# Designing a minibinder against the DUF2383 domain-containing protein from Anaerofustis

Target sequence: MDNSIRLLEFIFKNAKMGSETIEDLIDINEDLKFRDELIYEKETYDDFVSKVNKLMKKMGKEAKDLSFFTEMQSYLMIKMETLKDKSSEHIAGMLMQGSTMGIVQITKKLREYKDSDKDVVKLAERLLEIEEKNFYELKKYL

Starting minibinder sequence: QLILSPDSLKELRDTYLFALNFLKKLEDLDDDDDDFFFDLLDDDDDDDDDEIKEQIKELKDFVRDFLAWADDVFEQNANQ

A model of the two together, with the target as the first chain:
């Protein structure tokens, strides 16, 4: 499999997971300012996923959603954790841990697949920036 | 020990039923007769049937662990 396609599939899965995780969390906490931040972050991930899909089509590929199993595990974990604590502090902490994991994984993949098409590398670098920005914004709710 | 409000217990009950129905569907998919559904989920890429079966087993185990945890929470709240 081409390294460009491997990197694209990785950033698609990562961004899609980010969007779906936020979707599961948006309505749990009633702080409107926090909810507005989550909506913005979800929209940012969804716009990014759209850009990845467009580039995949240009390369003659379609994204395959094989993350269904991981999404169910994440959903149940989120339900369990938010039954314990629905505070914006707890939710922000959970999302920041996810963003940190994303930053580490994307950084490693950029190094591993550095020979990828420059447009694909730029998308992966943009996702890294998205995760870094999300981390700093969510930190304000701790 | 986790003590939940009535609203949170209702939420857990709804999630429990969802997870239980999901587990039943996964058990049905694991039968040899349900290979057709797996064909619809698979791409023609180099997927390994053994790897997919292992992922499904791990997911079933995770869902069973969730249900067992929720049963304990319900018992802790039975006198509420």
């Amino acid at each position: 499999m081409d390294n460009s396609i491997r990197l694209l599939e990785f950033i698609f899965k990562n961004a899609k997971m980010g969007s779906e995780t936020i979707e599961d969390l948006i309505d749990i906490n009633e702080d409107l300012k926090f909810r507005d931040e989550l909506i913005y972050e979800k929209e940012t991930y969804d716009d990014f996923v759209s850009k990845v899909n467009k580039l995949m089509k240009k390369m003659g590929k379609e994204a395959k959603d094989l993350s269904f199993f991981t999404e169910m595990q994440s959903y149940l974990m989120i339900k369990m954790e938010t039954l314990k604590d629905k505070s914006s502090e707890h939710i922000a902490g959970m999302l920041m841990q996810g963003s940190t994991m994303g930053i580490v994984q994307i950084t490693k993949k950029l190094r591993e697949y550095k020979d990828s098409d420059k447009d694909v590398v730029k998308l992966a670098e943009r996702l890294l920036e998205i995760e870094e920005k999300n981390f700093y914004e969510l930190k304000k709710y701790l | 020990q986790l003590i939940l409000s009535p609203d949170s217990l209702k939420e857990l009950r709804d999630t429990y039923l969802f997870a239980l129905n999901f587990l039943k569907k996964l058990e049905d998919l694991d039968d040899d007769d349900d290979d057709f559904f797996f064909d619809l989920l698979d791409d023609d890429d180099d997927d390994d049937d053994d790897e997919i079966k292992e992922q499904i087993k791990e997911l079933k185990d995770f869902v069973r662990d969730f249900l067992a945890w929720a049963d304990d929470v319900f018992e802790q709240n039975a006198n509420q």

All structures and effects on binding described here are computational predictions, not measurements.

## Q55T/F62A/F66Y

Q55T/F62A/F66Y, in the binder's third helix, leaves predicted binding about the same. A62 gives up the phenylalanine's packing against target Q73, L76 and M77, while T55 settles against target F69 and Y66 still meets target L76. Binder D48 also gains a salt bridge to target K64, so gains and losses may cancel. The starting design remains the incumbent, the best design so far and the parent of the next variant.

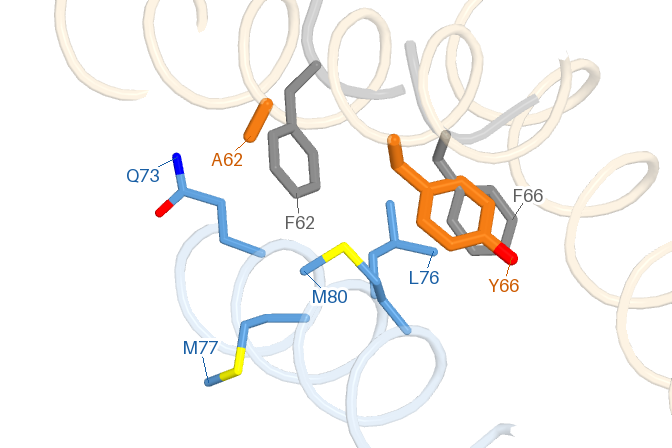
F62A and F66Y beside target Q73, L76, M77 and M80, with old side chains gray, new ones orange and target residues blue. Only one of the repeated predictions is pictured each time, with dashes for its possible hydrogen bonds; only those that persist from model to model count as bonds in the text.

## S8L/A19V/L41F

S8L/A19V/L41F is predicted to bind far worse and is discarded. No reliable complex emerges, so only the old contacts offer clues. Binder S8 and L41 merely graze the target, but A19, in the first helix, rests on target L76, where a branched valine may not fit.

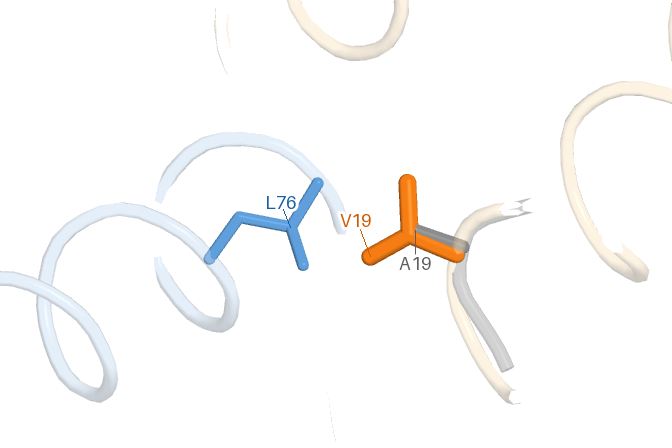
A19V near target L76, with the variant laid onto the earlier design's pose.

## S8Y/T15E/W69M

With S8Y/T15E/W69M, the modelled interaction gets much weaker, and the binder's placement is uncertain. In the incumbent, T15 in the first helix packs against target K79 and W69 in the third covers target M80. Losing the broad indole ring could be costly, but the three mutations cannot be separated. None is kept.

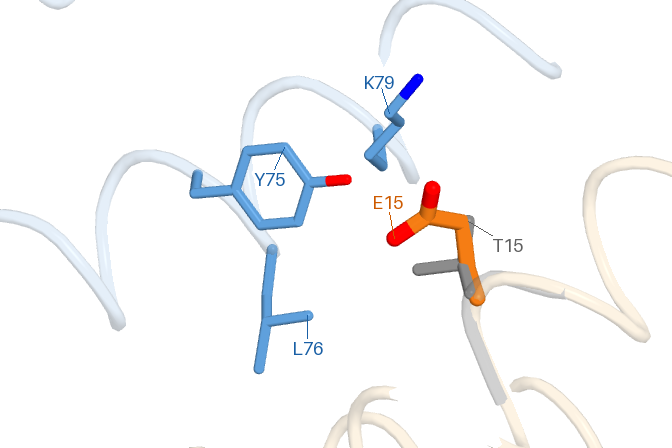
T15E near target Y75, L76 and K79, with the variant superimposed on the earlier pose.

## I52V/Q55D/I56A/L59A

I52V/Q55D/I56A/L59A is expected to enhance affinity. All four positions lie in the third helix near target F69. A56 and A59 still pack against that ring, although position 59 loses target M72 and Q73. D55 now lies against F69, V52 brushes it, and binder L26 joins from the first helix. Smaller side chains plausibly let the ring nestle between the helices. This variant becomes the incumbent.

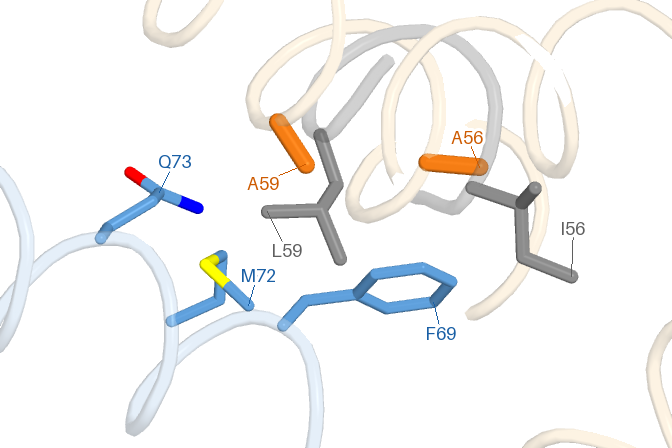
L59A and I56A beside target F69, M72 and Q73.

## F18V/A19Y/L26V

F18V/A19Y/L26V, all in the first helix, is predicted to impair binding severely. V18 loses the phenylalanine's contact with target M72 and Y75, and V26 falls short of target F69. Y19 spreads over target M72, Y75 and L76, but moving the aromatic ring one position along does not appear to compensate. The incumbent stays.

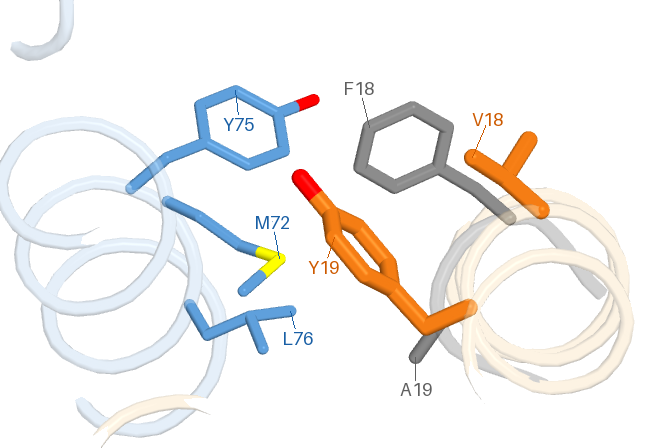
A19Y and F18V beside target M72, Y75 and L76.

## D14E/L41F/A59L/V63T

The D14E/L41F/A59L/V63T variant is predicted to bind worse and is dropped. L59 regains target M72 and Q73, the loop residue F41 reaches target F68 and F69, and T63 meets target L76, while E14 makes no lasting contact. Binder A19, however, loses target L76. Added bulk around target F69 may shift the binder away from a better fit.

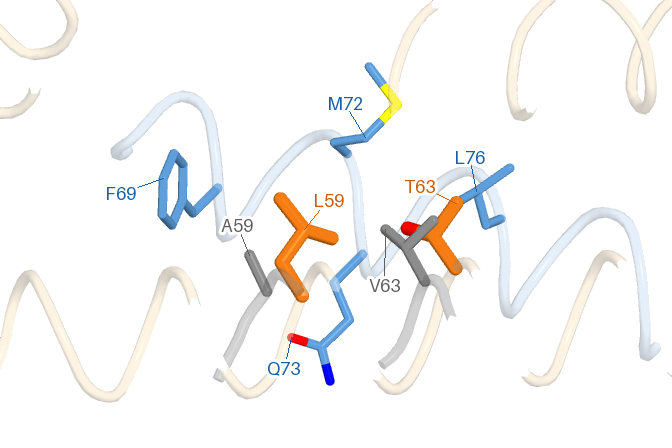
A59L and V63T beside target F69, M72, Q73 and L76.

## L2M/F22Y/F62W

L2M/F22Y/F62W is expected to reduce affinity, so the incumbent stands. Near the binder's N-terminus, M2 adds target L83 to its contact with K84. Y22 keeps target F68 and M72 but brings a hydroxyl into nonpolar surroundings, and W62 keeps target L76 and M77 but loses Q73. Either aromatic change could contribute.

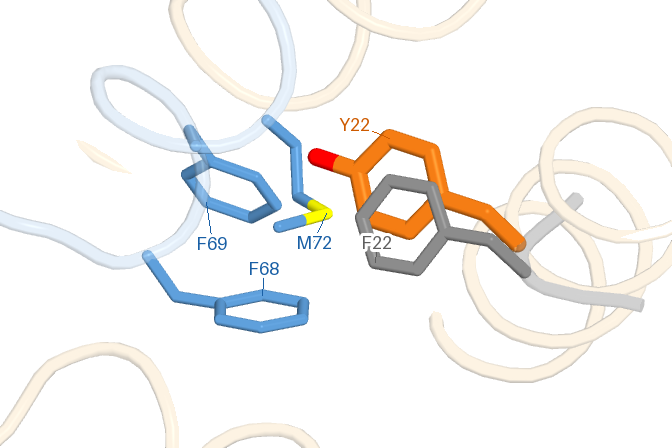
F22Y beside target F68, F69 and M72.

## E11Y/F22E/D55E

E11Y/F22E/D55E makes the modelled interaction far weaker. In the first helix, Y11 trades a salt bridge with target K79 for a hydrogen bond and packing. E22 puts a carboxylate against hydrophobic target F68 and M72, probably at a high cost in shedding water, and binder F18 shifts from target M72 to L76. E55 gains a hydrogen bond to target S67, but the variant is not retained.

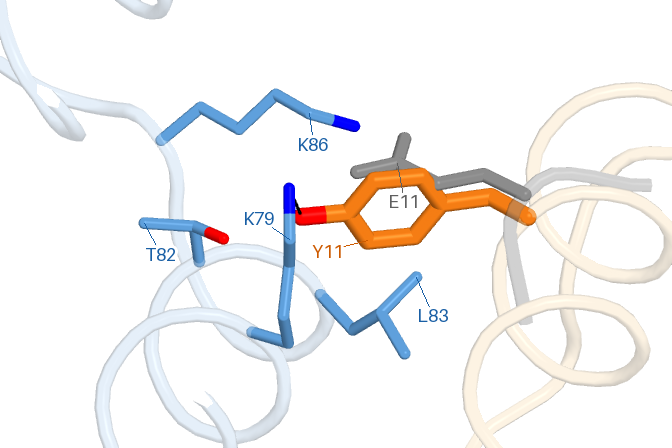
E11Y beside target K79, T82, L83 and K86.

## E11F/A59R/F62Q

E11F/A59R/F62Q is predicted to bind much worse, with no dependable docking arrangement, and is set aside. F11 cannot form the salt bridge to target K79, R59 puts a long charged chain where alanine met target F69, and Q62 replaces a ring that covered target L76 and M77. Each is a plausible liability.

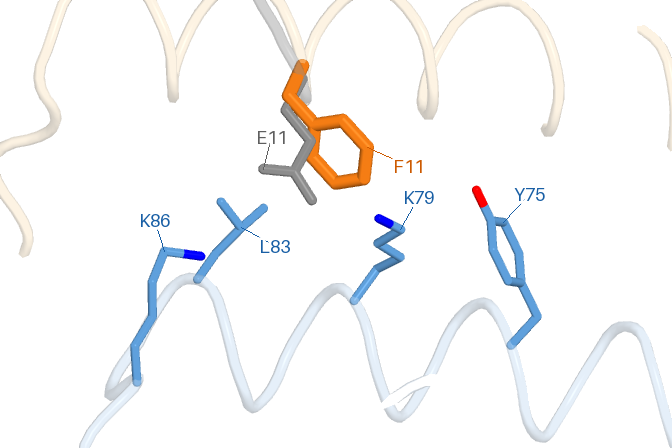
E11F near target Y75, K79, L83 and K86, with the variant placed on the earlier pose.

## F18G/D45N/F62M

For F18G/D45N/F62M, predicted binding is again far worse. M62 preserves the contacts with target Q73, L76 and M77, which points toward the other mutations. G18 abandons target M72 and Y75 and may loosen the first helix, while neutral N45 loses a loop salt bridge to target K64. The incumbent is unchanged.

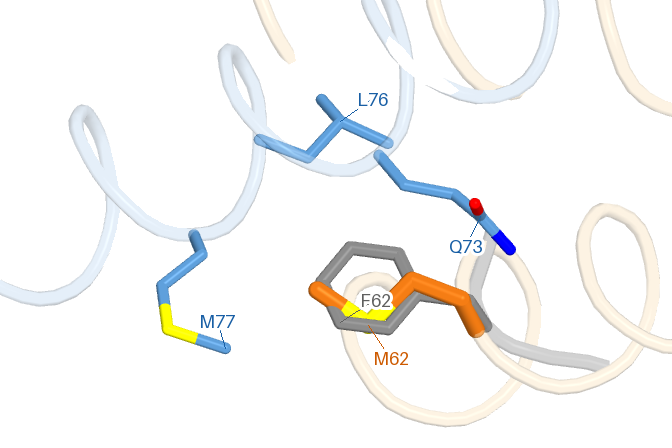
F62M beside target Q73, L76 and M77.

## D46P/D49L/D50K

D46P/D49L/D50K is predicted to improve binding. These positions, at the start of the third helix, make no steady contact with the target before or after. Nearby, however, binder D43 gains a salt bridge to target K64, E51 gains one to target K13, and V52 packs against target F69. Proline often suits a helix's first turn, and thinning a run of aspartates should ease repulsion within the binder, so the benefit may come from positioning these neighbours. The variant is the new incumbent.

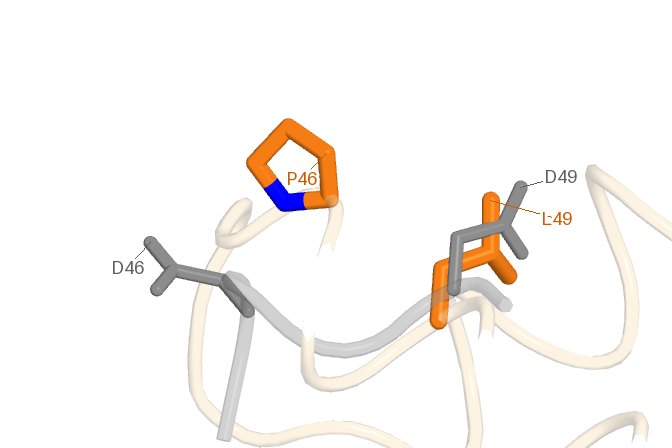
D46P and D49L, with the old binder laid onto the new pose and no target residue close enough to be drawn.

## F18W/E51Y/A56D

F18W/E51Y/A56D is expected to reduce affinity sharply and is rejected. W18 gains target F68 and L76 but loses Y75, while binder T15 and A19 lose their contacts, suggesting a displaced first helix. In the third helix, Y51 forfeits the salt bridge to target K13, and charged D56 no longer packs against target F69.

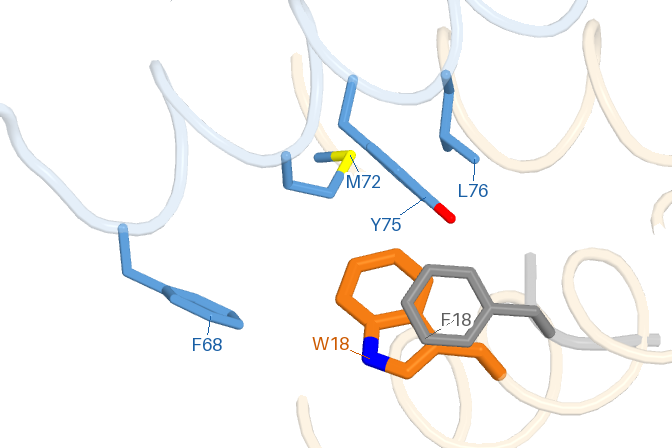
F18W beside target F68, M72, Y75 and L76.

## L4F/A19V/F22Y

L4F/A19V/F22Y greatly weakens the modelled interaction, leaving the binding geometry unresolved. Binder L4 only skims target L83, whereas A19 meets target L76 and F22 fits against target F68, F69 and M72. Both A19V and F22Y have appeared in earlier losing variants, which casts suspicion on them without isolating either. The incumbent holds.

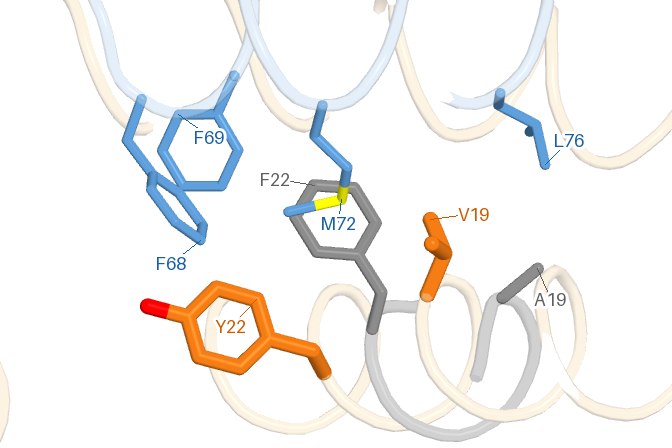
F22Y and A19V near target F68, F69, M72 and L76.

## E58S/V63T/D65K

E58S/V63T/D65K, in the third helix, is predicted to bind better and becomes the incumbent. Short S58 hydrogen-bonds to target Q73, which the glutamate only grazed. T63 keeps the packing on target L76, and K65 makes no steady target contact. Binder D47 also gains a salt bridge to target R6, and W69 reaches target L83. The new hydrogen bond is an attractive explanation, though not an isolated one. V63T also occurred in a losing variant, so it does not decide the outcome alone.

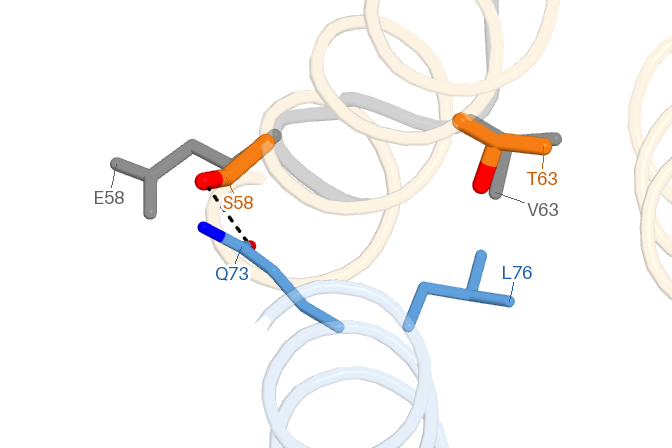
V63T and E58S beside target Q73 and L76.

## L12Y/F22V/E51A

L12Y/F22V/E51A is predicted to impair binding greatly and is not carried forward. Y12 still packs against target L83, but V22 keeps only target M72, losing the aromatic pair F68 and F69. A51 cannot pair with target K13. Losing both ring packing and a salt bridge probably accounts for the result.

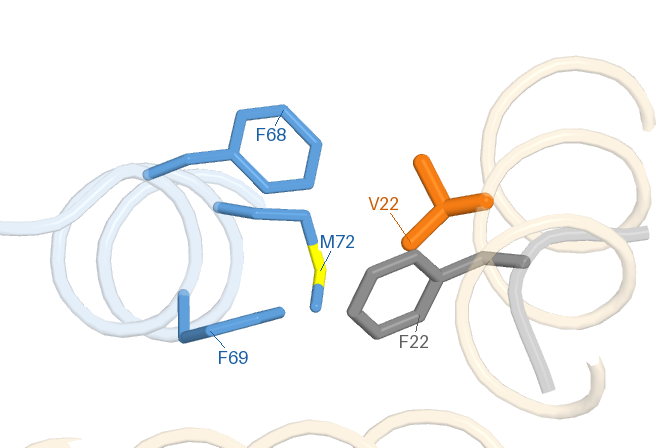
F22V beside target F68, F69 and M72.

## F18L/A19F/D55E

With F18L/A19F/D55E, the modelled interaction is much weaker, and the incumbent remains. F19 takes over target M72 and Y75 as L18 loses them, and binder T15 slips off target K79. In the third helix, E55 keeps the hydrogen bond to target S67 but loses the one to T70, along with packing on S67 and F69. Aspartate's shorter reach seems better matched to this site.

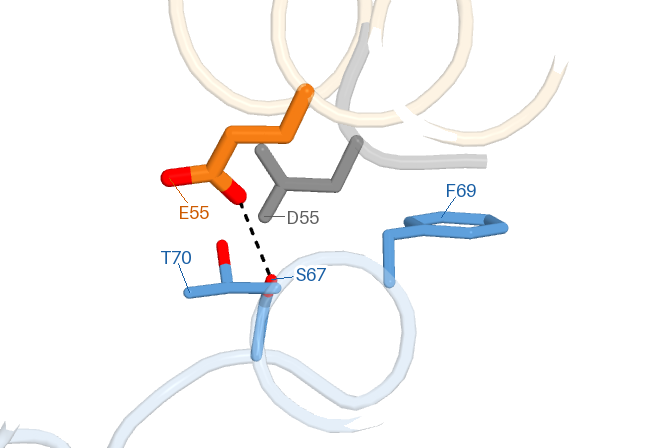
D55E beside target S67, F69 and T70.

## T15I/F18Y/E51Q/D55Y

The T15I/F18Y/E51Q/D55Y variant is predicted to bind far worse and is discarded. I15 and Y18 keep their positions' contacts, but Q51 loses the salt bridge to target K13. Y55 hydrogen-bonds to K13 instead of target S67 and T70, and packs broadly around target F69. Binder F22 and F37 lose F69, suggesting that the tyrosine disturbs the pocket around it.

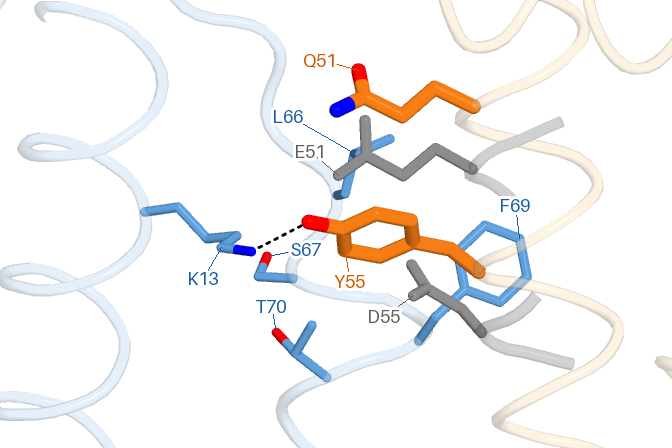
D55Y and E51Q beside target K13, L66, S67, F69 and T70.

## K25F/D43I/A56M

K25F/D43I/A56M leaves expected affinity essentially unchanged. F25 in the first helix gains target F69 and M56 retains it, so position 56 can accept a larger nonpolar side chain here. The loop residue I43 exchanges a salt bridge with target K64 for packing on target L66. Binder D45 gains a salt bridge to target R6, while D48 loses its own to target K64. These trades appear to balance, and the incumbent is kept.

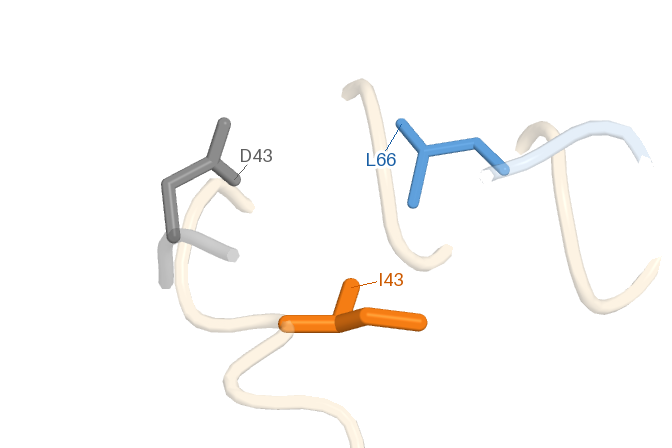
D43I near target L66, with the old binder laid onto the new pose.

## The final design

The best design combines I52V/Q55D/I56A/L59A, D46P/D49L/D50K and E58S/V63T/D65K. It has a confidently modelled interface and is predicted to bind far better than the starting design.

Final sequence: QLILSPDSLKELRDTYLFALNFLKKLEDLDDDDDDFFFDLLDDDDPDDLKEVKEDAKSAKDFTRKFLAWADDVFEQNANQ

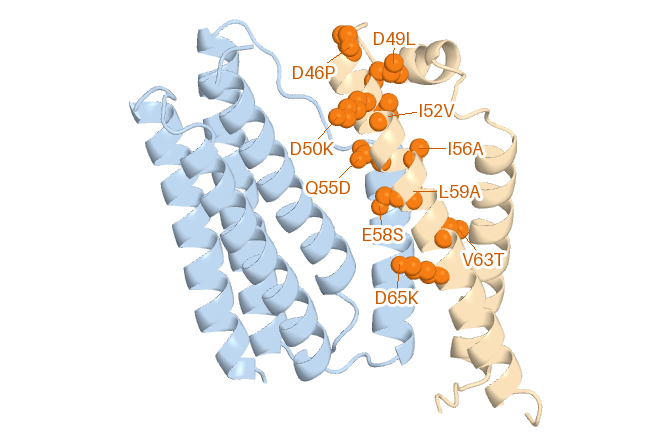
The final complex, with the target pale blue, the binder pale orange and side chains that differ from the start as orange spheres.

## What this target wants from a binder

The predictions favor nonpolar cover along the target's helical face from F68 to L83. Target F69 is a focal point, enclosed by binder F22, L26, F37, L40, V52, A56 and A59. Alanine suits position 59, while 56 accepts alanine or methionine. Binder F18 covers target M72 and Y75, with small A19 beside it on target L76. Further along, binder F62, F66 and W69 cover target L76, M77 and M80, although the ring at 62 can be lost in one setting without a net penalty.

Around this core, the predictions favor acidic binder residues facing the target's basic ones: E11 to K79, D43 and D48 to K64, D47 to R6, and E51 to K13. Short polar side chains supply hydrogen bonds, from binder D55 to target S67 and T70 and from binder S58 to target Q73. The start of the third helix appears to benefit from fewer aspartates.

The predictions disfavor variants that replace binder F18 or F22, enlarge A19, lengthen D55, remove the charge at E11 or E51, or put a charge at position 22, 56 or 59. Because the mutations come in groups, these are recurring or suggestive patterns rather than isolated effects.